A tyrosine on a strand of the target, an acyl-CoA thioesterase from Bacteroidota, met a strand, a loop and a helix of the starting design, a 93-residue minibinder. All structures and binding effects described here were computed, not observed.

Target: MLWHDTQLRVRYADTDQMGYVYYGKYAEYFEVGRVELIRHLGIPYTQIEAQGIMMPVAELHIAYKVPARYDELLRIRSCIPESPRGSLLTTYEVYKEQGELSATGEVRLAFIDMQRQRPVRVPDFILQAVSKHWPAGA

Starting binder: GDDEFTEEDRELFMRFLKQQSRFPVGIKIVEWPMPEEFLAEIERHFRRHLRELRALVERMRHRRMRRRLFERLDEQERRFRASAREVRARIAR

This is the structural model for those sequences.
């Protein structure tokens, strides 16, 4: 299992009048974590796109557990639980500053060849980056 | 022919992929305050989300792709409605 932690502070614009994070912001938090995880692998999204590969979200699942609030410092744990083949599965845990779990998520991303406009299997450079960073004993 | 994938179709498809990424097909609500109101808000936004995506797909001229995307949206609606029904049942318990 490959993972990376990212911190983010809940902004006023992320919250409703009661100070709770809007339901739709959790998907954005997952994206923040995913971008940083992919950057950690040495293949930032701009590099993937430069290789002619698009990674659109195919499926998104969210479990809303406890609301996060304005000005809380969140820890987003982003994970690749299995080596990708035909798609990239990512999972997320959003922790409140005191350690309570606010939400979990699962995002499955497709690999699309932008020139041919069709799905492809995981590109070798992505698979190599994942393999290189795969933790021992995972 | 009617299988020709136009540049406009390509642009609409790319917009579809980007927009569909914003909404879950499955949800759970565990210990959220006022979960019935929270679920109702999510359901309202889901209906708007589907309406906007269907409007995009309606503009596509490539018949096979248009049909596939409508079928995908119908499946997403079925999955979300089932998920919301399960959430509502758990809240009632």
């Amino acid at each position: 299992m490959l993972w990376h932690d990212t911190q983010l502070r809940v902004r006023y614009a992320d919250t409703d009048q009661m100070g709770y994070v809007y339901y739709g912001k959790y998907a954005e938090y997952f994206e923040v974590g995913r971008v940083e995880l992919i950057r950690h692998l040495g293949i930032p999204y701009t590099q993937i796109e430069a290789q002619g590969i698009m990674m659109p979200v195919a499926e998104l699942h969210i479990a809303y557990k406890v609301p996060a609030r304005y000005d809380e410092l969140l820890r987003i744990r982003s994970c690749i639980p299995e080596s990708p083949r035909g798609s990239l599965l990512t999972t997320y845990e959003v922790y409140k500053e005191q350690g309570e779990l606010s939400a979990t998520g699962e995002v499955r991303l497709a690999f699309i060849d932008m020139q041919r406009q069709r799905p492809v299997r995981v590109p070798d450079f992505i698979l190599q980056a994942v393999s290189k960073h795969w933790p021992a004993g995972a | 022919g009617d299988d020709e994938f136009t540049e406009e179709d390509r642009e609409l498809f790319m917009r579809f992929l980007k927009q569909q990424s914003r909404f879950p097909v499955g949800i759970k609500i565990v210990e959220w305050p006022m979960p019935e109101e929270f679920l109702a808000e999510i359901e309202r936004h889901f209906r708007r989300h589907l309406r906007e995506l269907r409007a995009l797909v309606e503009r596509m001229r490539h018949r096979r792709m248009r049909r596939r995307l409508f079928e995908r949206l119908d499946e997403q609606e079925r999955r979300f409605r089932a998920s919301a029904r399960e959430v509502r049942a758990r809240i009632a318990r």

That tyrosine was Tyr64. The binder's strand and flanking loops formed backbone hydrogen bonds along the target from Leu60 to Lys65. Its first helix lay against target Met54 and Pro56, its second against Tyr23 and Tyr64, and its third near Ala58 and Glu59. Each round made several substitutions in the running best, initially the starting binder.

Round 1 introduced L17G/E31W/H45L/R79D, which sharply lowered predicted affinity. Binder Gly17 had no side chain to pack on target Met54 and Pro56, Leu45 could not hydrogen-bond to target Tyr23, and Asp79 lost the salt bridge to target Glu59. Binder Trp31 merely kept an existing backbone bond.

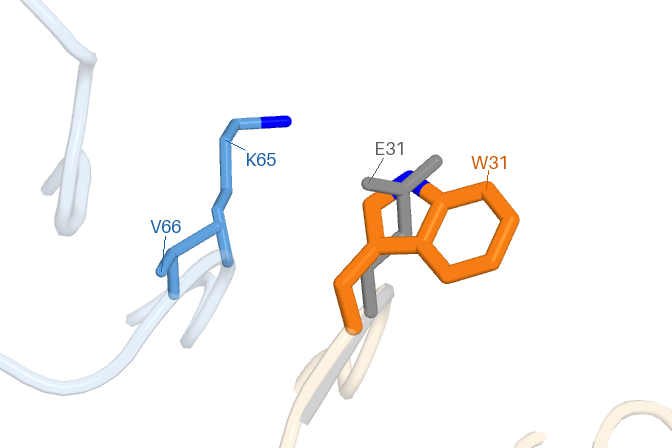
E31W beside target Lys65 and Val66, with the old side chain gray, the new one orange and target residues blue. Only one of the repeated predictions is pictured each time, with dashes for its possible hydrogen bonds; the text counts only contacts that most of the models share.

In round 2, M14S/P24D/K28E compromised predicted affinity. Binder Glu28 gained a salt bridge to target Lys65, and Asp24 a hydrogen bond to target Tyr64. These apparently did not repay the hydrophobic packing given up by binder Met14 on target Met54, and by Pro24 on target Leu60 and Ile62.

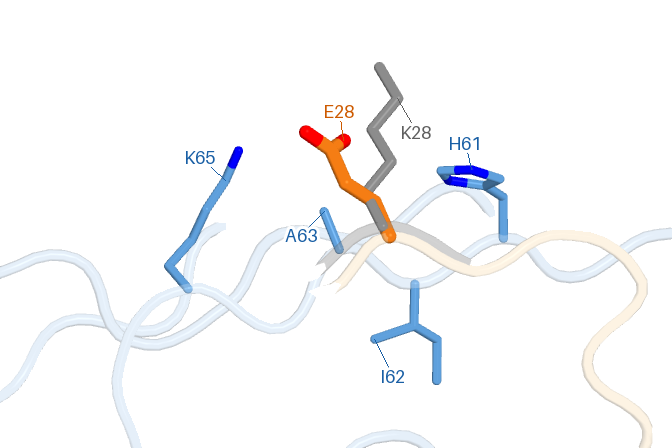
K28E with target His61, Ile62, Ala63 and Lys65.

Round 3 evaluated F13R/S21A/F23I/F38Y. This binder was predicted to bind far more weakly than the running best. Its Arg13 hydrogen-bonded to target Gln117, but positions 23 and 38 both stopped packing on target Tyr23, with Tyr38 touching target Met18 instead. Uncovering Tyr23 from both positions may have been costly.

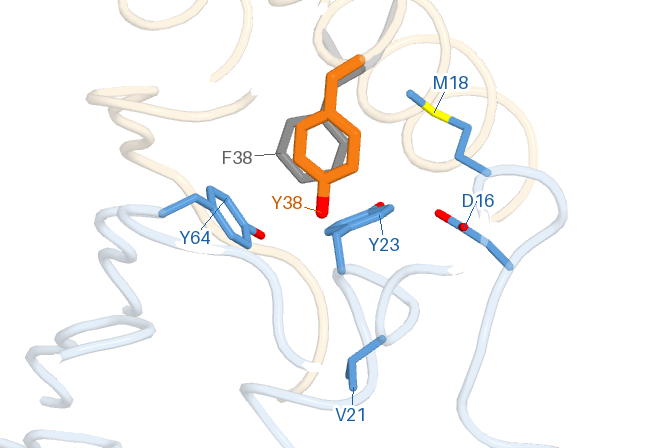
F38Y with target Asp16, Met18, Val21, Tyr23 and Tyr64.

Round 4 compared W32D/P33W/R72W with the running best, and the running best was by far the better predicted binder. The variant could not be placed reliably on the target. Binder Trp32 had nestled among target Tyr26, Tyr64, Lys65, Val66 and Pro67, a largely nonpolar pocket that a small, charged aspartate would probably fill poorly.

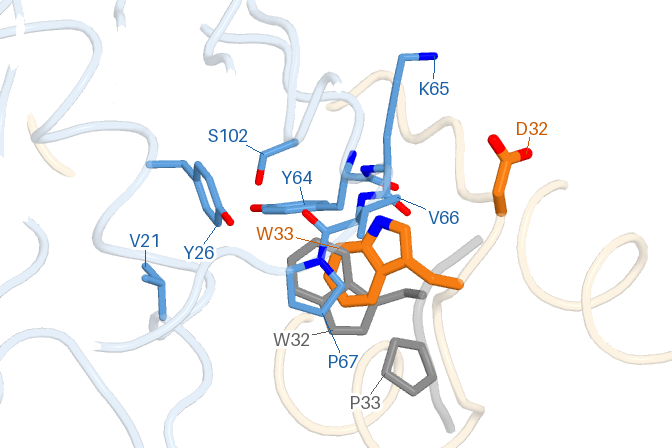
W32D/P33W, laid onto the earlier design's pose, near target Tyr26, Tyr64 and Pro67.

Following L17Y/G26S/V30E in round 5, the modelled complex was more stable. Binder Tyr17 offered a broad ring to target Met54 and Pro56. Ser26 added a hydrogen bond to target His61 and Glu30 a salt bridge to target Lys65, both keeping their backbone bonds. Adding polar contacts while preserving packing plausibly helped, though no single substitution could be credited. This variant became the running best.

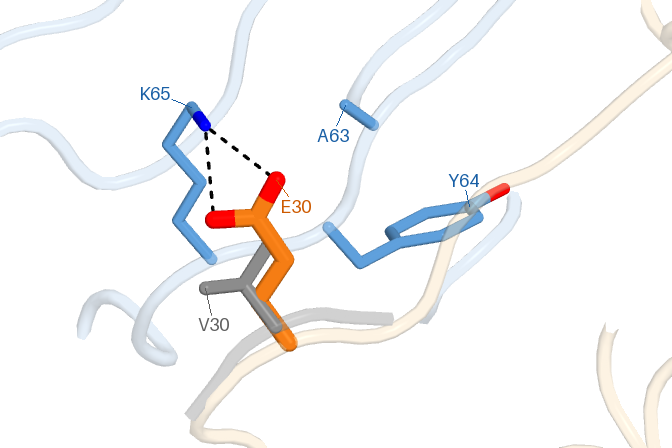
V30E with target Ala63, Tyr64 and Lys65.

The round 6 binder, bearing K28V/E31Y/I42M/M65L, underperformed the running best in the predictions. Its Val28 and Met42 kept their predecessors' contacts, Tyr31 added packing on target Val66, and position 65 lost only a faint touch on target Gln117. The contacts did not explain the decline.

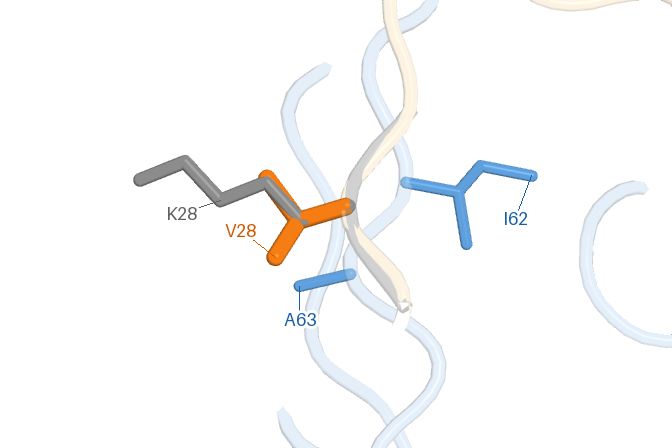
K28V with target Ile62 and Ala63.

Round 7 brought F23I/W32F/R68I/R79G, which lowered predicted affinity. Binder Phe32 reached the same pocket residues as tryptophan, though with a smaller ring. Meanwhile, Ile23 left target Tyr23 and Gly79 gave up the salt bridge to target Glu59, so the cost may have been shared.

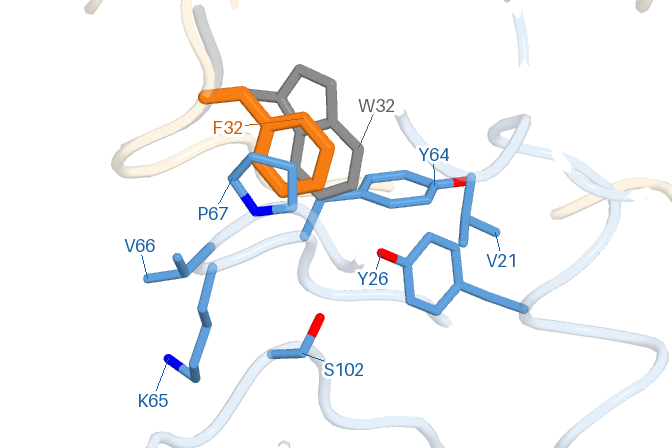
W32F with target Tyr26, Tyr64, Lys65, Val66 and Pro67.

In round 8, S26G/W32P/R72L severely compromised predicted affinity, and no dependable binding arrangement emerged. The binder had surrendered the hydroxyl that bonded to target His61, the ring that filled the pocket, and the arginine that bonded to the backbone of target Val57 and Ala58.

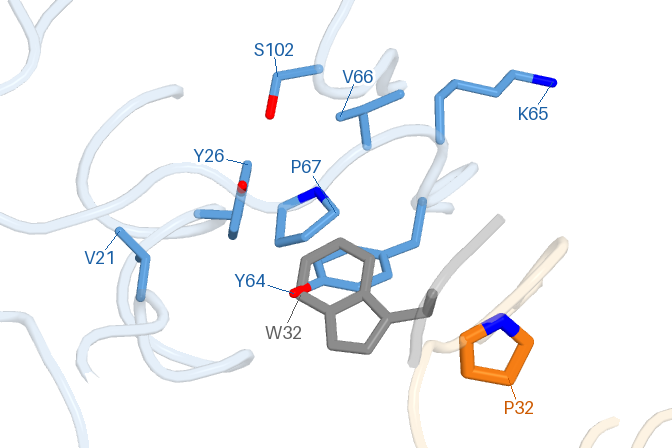
W32P with target Val21, Tyr26, Tyr64 and Pro67.

Round 9 evaluated F5Y/R10W/P33L, which was expected to bind more weakly than the running best. Binder Trp10 gained packing on target Ile112 and Gln117, but Leu33 kept only target Tyr20 and lost Pro67. Proline's rigid ring may also have helped position the neighbouring binder Trp32.

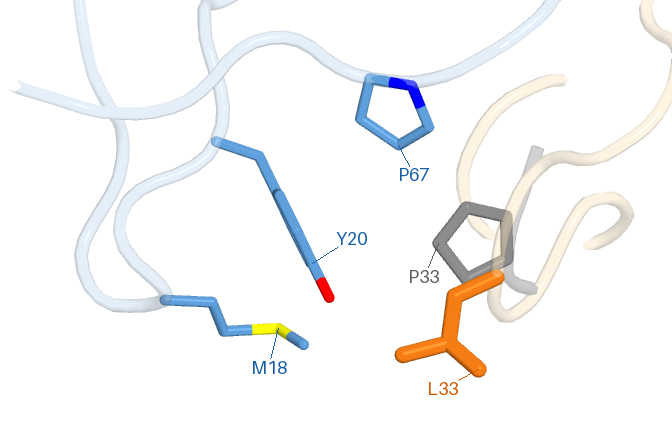
P33L with target Met18, Tyr20 and Pro67.

Between the running best and round 10's F13L/S21A/R22H/E31A, the better predicted binder was the variant. Binder Leu13 packed on target Gln117, whereas phenylalanine had lain on Met54 and Met114. His22 traded a salt bridge with target Glu28 for packing on target Ala27 and Glu28. Binder Ala21 still touched target Val57, and Ala31 kept its backbone bond to target Lys65. These modest shifts did not reveal the source of the gain. All four substitutions were carried into the new running best.

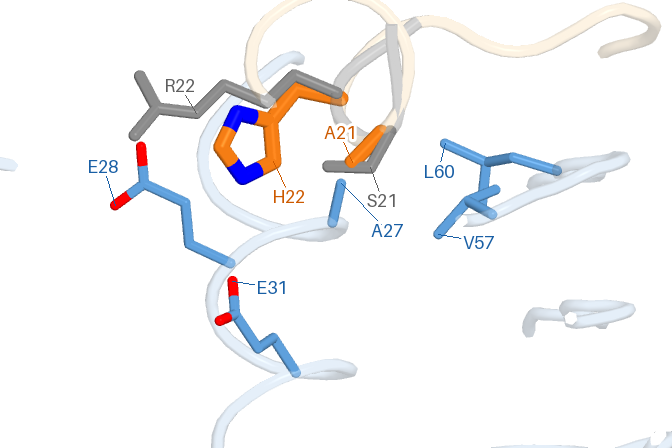
R22H/S21A with target Ala27, Glu28, Glu31, Val57 and Leu60.

Following V25Y/A31Y/W32Q/I42Y in round 11, the modelled complex was less stable. The binder's new tyrosines added packing on target Glu59, Lys65 and Val66 and a hydrogen bond to target Tyr64. Its Gln32, however, only grazed the pocket, suggesting that contacts elsewhere could not replace a buried aromatic ring.

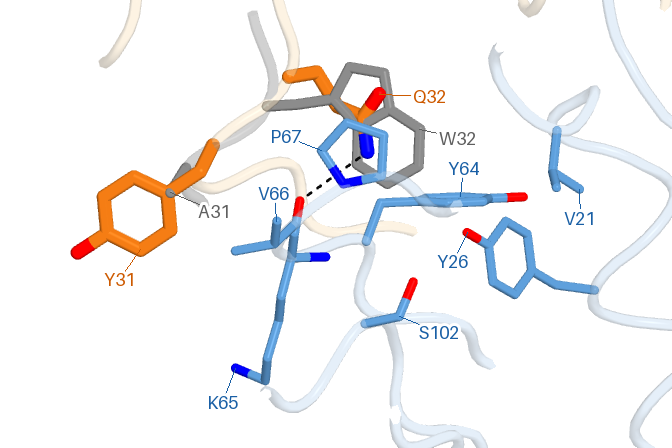
W32Q/A31Y with target Tyr26, Tyr64, Lys65, Val66 and Pro67.

Bearing L13I/I29V/P33S, the round 12 binder was predicted to underperform the running best. Its positions 13 and 29 kept their contacts, while small, polar Ser33 lost proline's packing on target Tyr20 and Pro67. That made position 33 the likeliest cause.

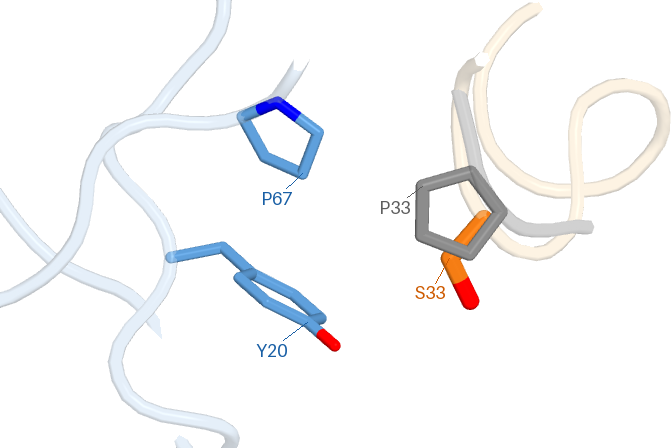
P33S with target Tyr20 and Pro67.

Round 13 made R10Q/M14Y/H22R, which left predicted affinity about unchanged. Binder Gln10 lost hydrogen bonds to the backbone of target Met114 and Gln115, Arg22 only brushed the target, and Tyr14 maintained packing on target Met54. The lost contacts were perhaps minor, or offset by the new ring. The running best was retained.

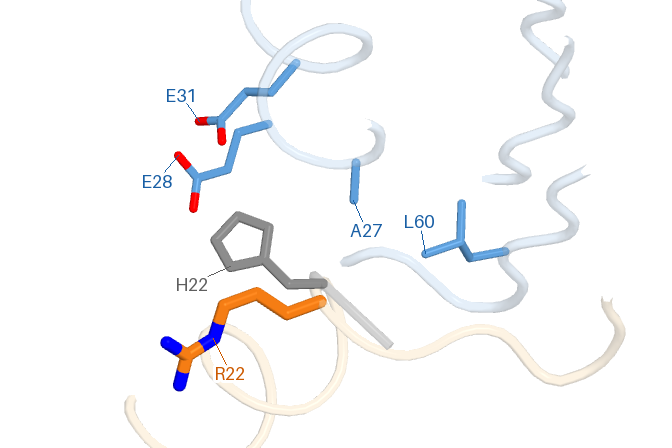
H22R with target Ala27, Glu28, Glu31 and Leu60.

In round 14, L13F/I42L/R72I compromised predicted affinity. Binder Phe13 returned to target Met54, and Leu42 still packed on target Tyr23 and Tyr64. The clearest loss was at binder position 72, where short, nonpolar isoleucine could not supply arginine's hydrogen bonds to the backbone of target Val57 and Ala58.

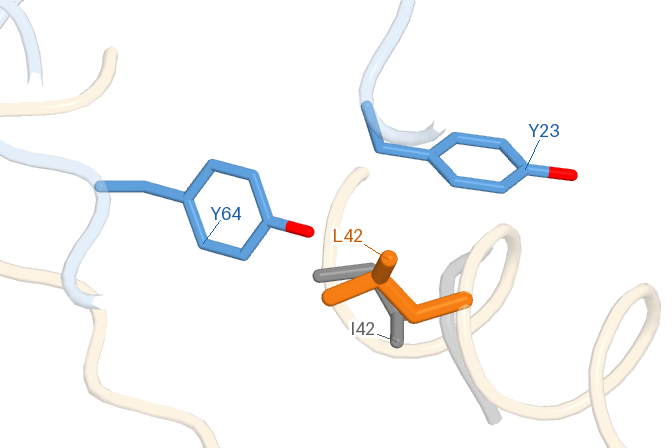
I42L with target Tyr23 and Tyr64.

Round 15 evaluated H22N/F23L/F38L, which was predicted to bind about as strongly as the running best and did not replace it. Binder Asn22 and Leu23 made only glancing contact, but Leu38 stayed on target Tyr23 and Tyr64, and binder Glu41 now packed on target Tyr23. The binder's His22 and Phe23 thus seemed dispensable, at least with that tyrosine otherwise covered.

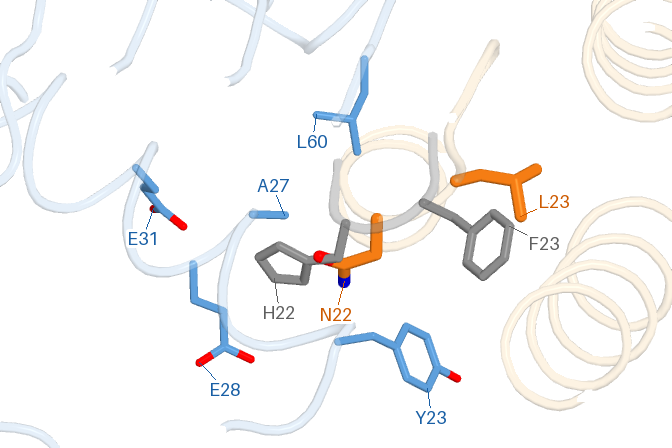
H22N/F23L with target Tyr23, Ala27, Glu28, Glu31 and Leu60.

Round 16 set F23E/W32P/R72Q against the running best, and the predictions strongly favored the running best. Binder Glu23 hydrogen-bonded to target Tyr23, but neither Pro32 nor Gln72 held a lasting contact. Proline evidently could not fill the pocket, and glutamine, though polar, lacked arginine's reach and charge.

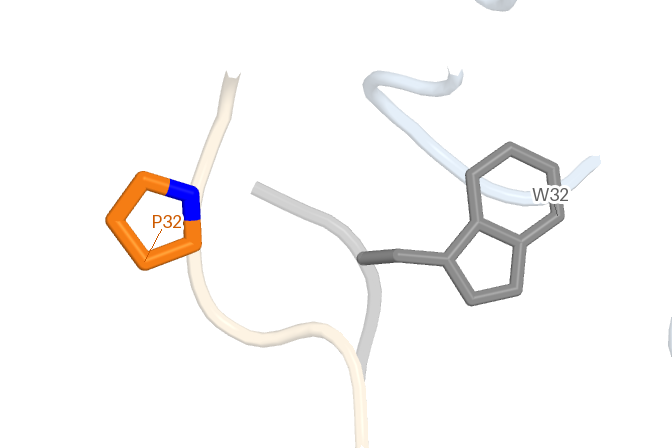
W32P, with the old binder laid onto the new pose and no target residue near enough to draw.

Following Y17L/H22R/S26G/R72F in round 17, the modelled complex was far less stable. Binder Leu17 still packed on target Met54 and Pro56, and Arg22 formed a salt bridge with target Glu28. However, Gly26 lost its bonds to target His61 and Ile62, Phe72 lost contact, and binder Ile27 came off target Tyr64. The strand pairing appeared to have loosened, even with binder Trp32 present.

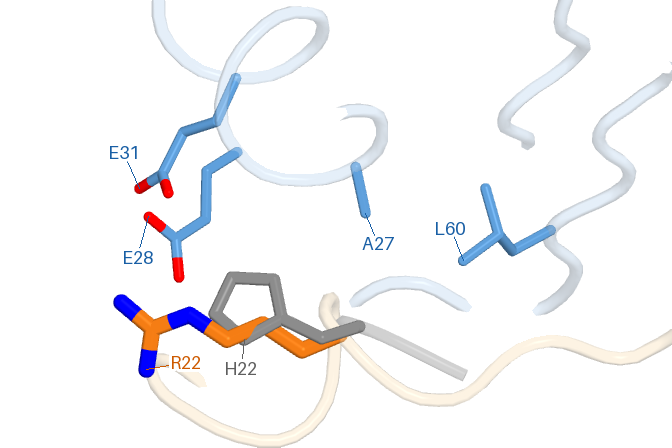
H22R with target Ala27, Glu28, Glu31 and Leu60.

The best design overall came from round 10. It carried F13L/L17Y/S21A/R22H/G26S/V30E/E31A, had a confidently modelled interface, and was predicted to bind better than the starting binder.

Final binder: GDDEFTEEDRELLMRFYKQQAHFPVSIKIEAWPMPEEFLAEIERHFRRHLRELRALVERMRHRRMRRRLFERLDEQERRFRASAREVRARIAR

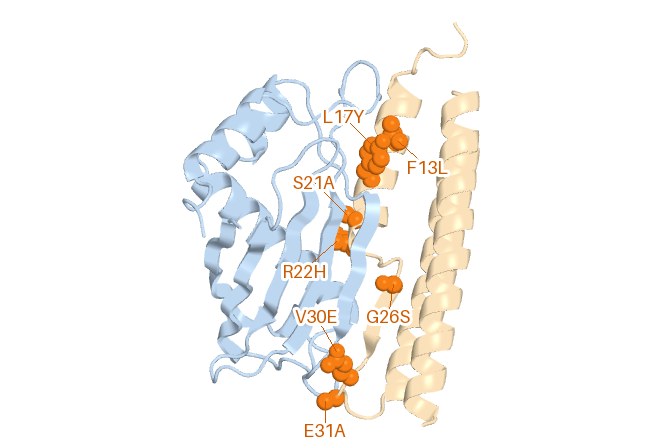
The final complex, with the target pale blue, the binder pale orange and side chains changed from the start as orange spheres.

Because substitutions always came in groups, the lessons for single positions remained inferences. The predictions favored a binder strand paired along target Leu60 to Lys65, with Ser26 bonding to target His61 and Glu30 pairing with target Lys65. Beside it, they favored binder Trp32 in the pocket between target Tyr26 and Pro67, flanked by Pro33, and farther away binder Arg72 reaching the backbone of target Val57 and Ala58. Every variant that replaced Trp32, Pro33 or Arg72 fared worse.

The predictions also favored large hydrophobic or aromatic side chains at binder positions 14 and 17 over target Met54 and Pro56. Target Tyr23 and Tyr64 suited nonpolar cover from binder Ile42 and either phenylalanine or leucine at 38, with binder His45 bonding to target Tyr23. Binder Arg79 suited the acidic target Glu59, while position 22 tolerated several side chains. The predictions discouraged bulky aromatics at binder position 31, and trading established packing for new polar contacts.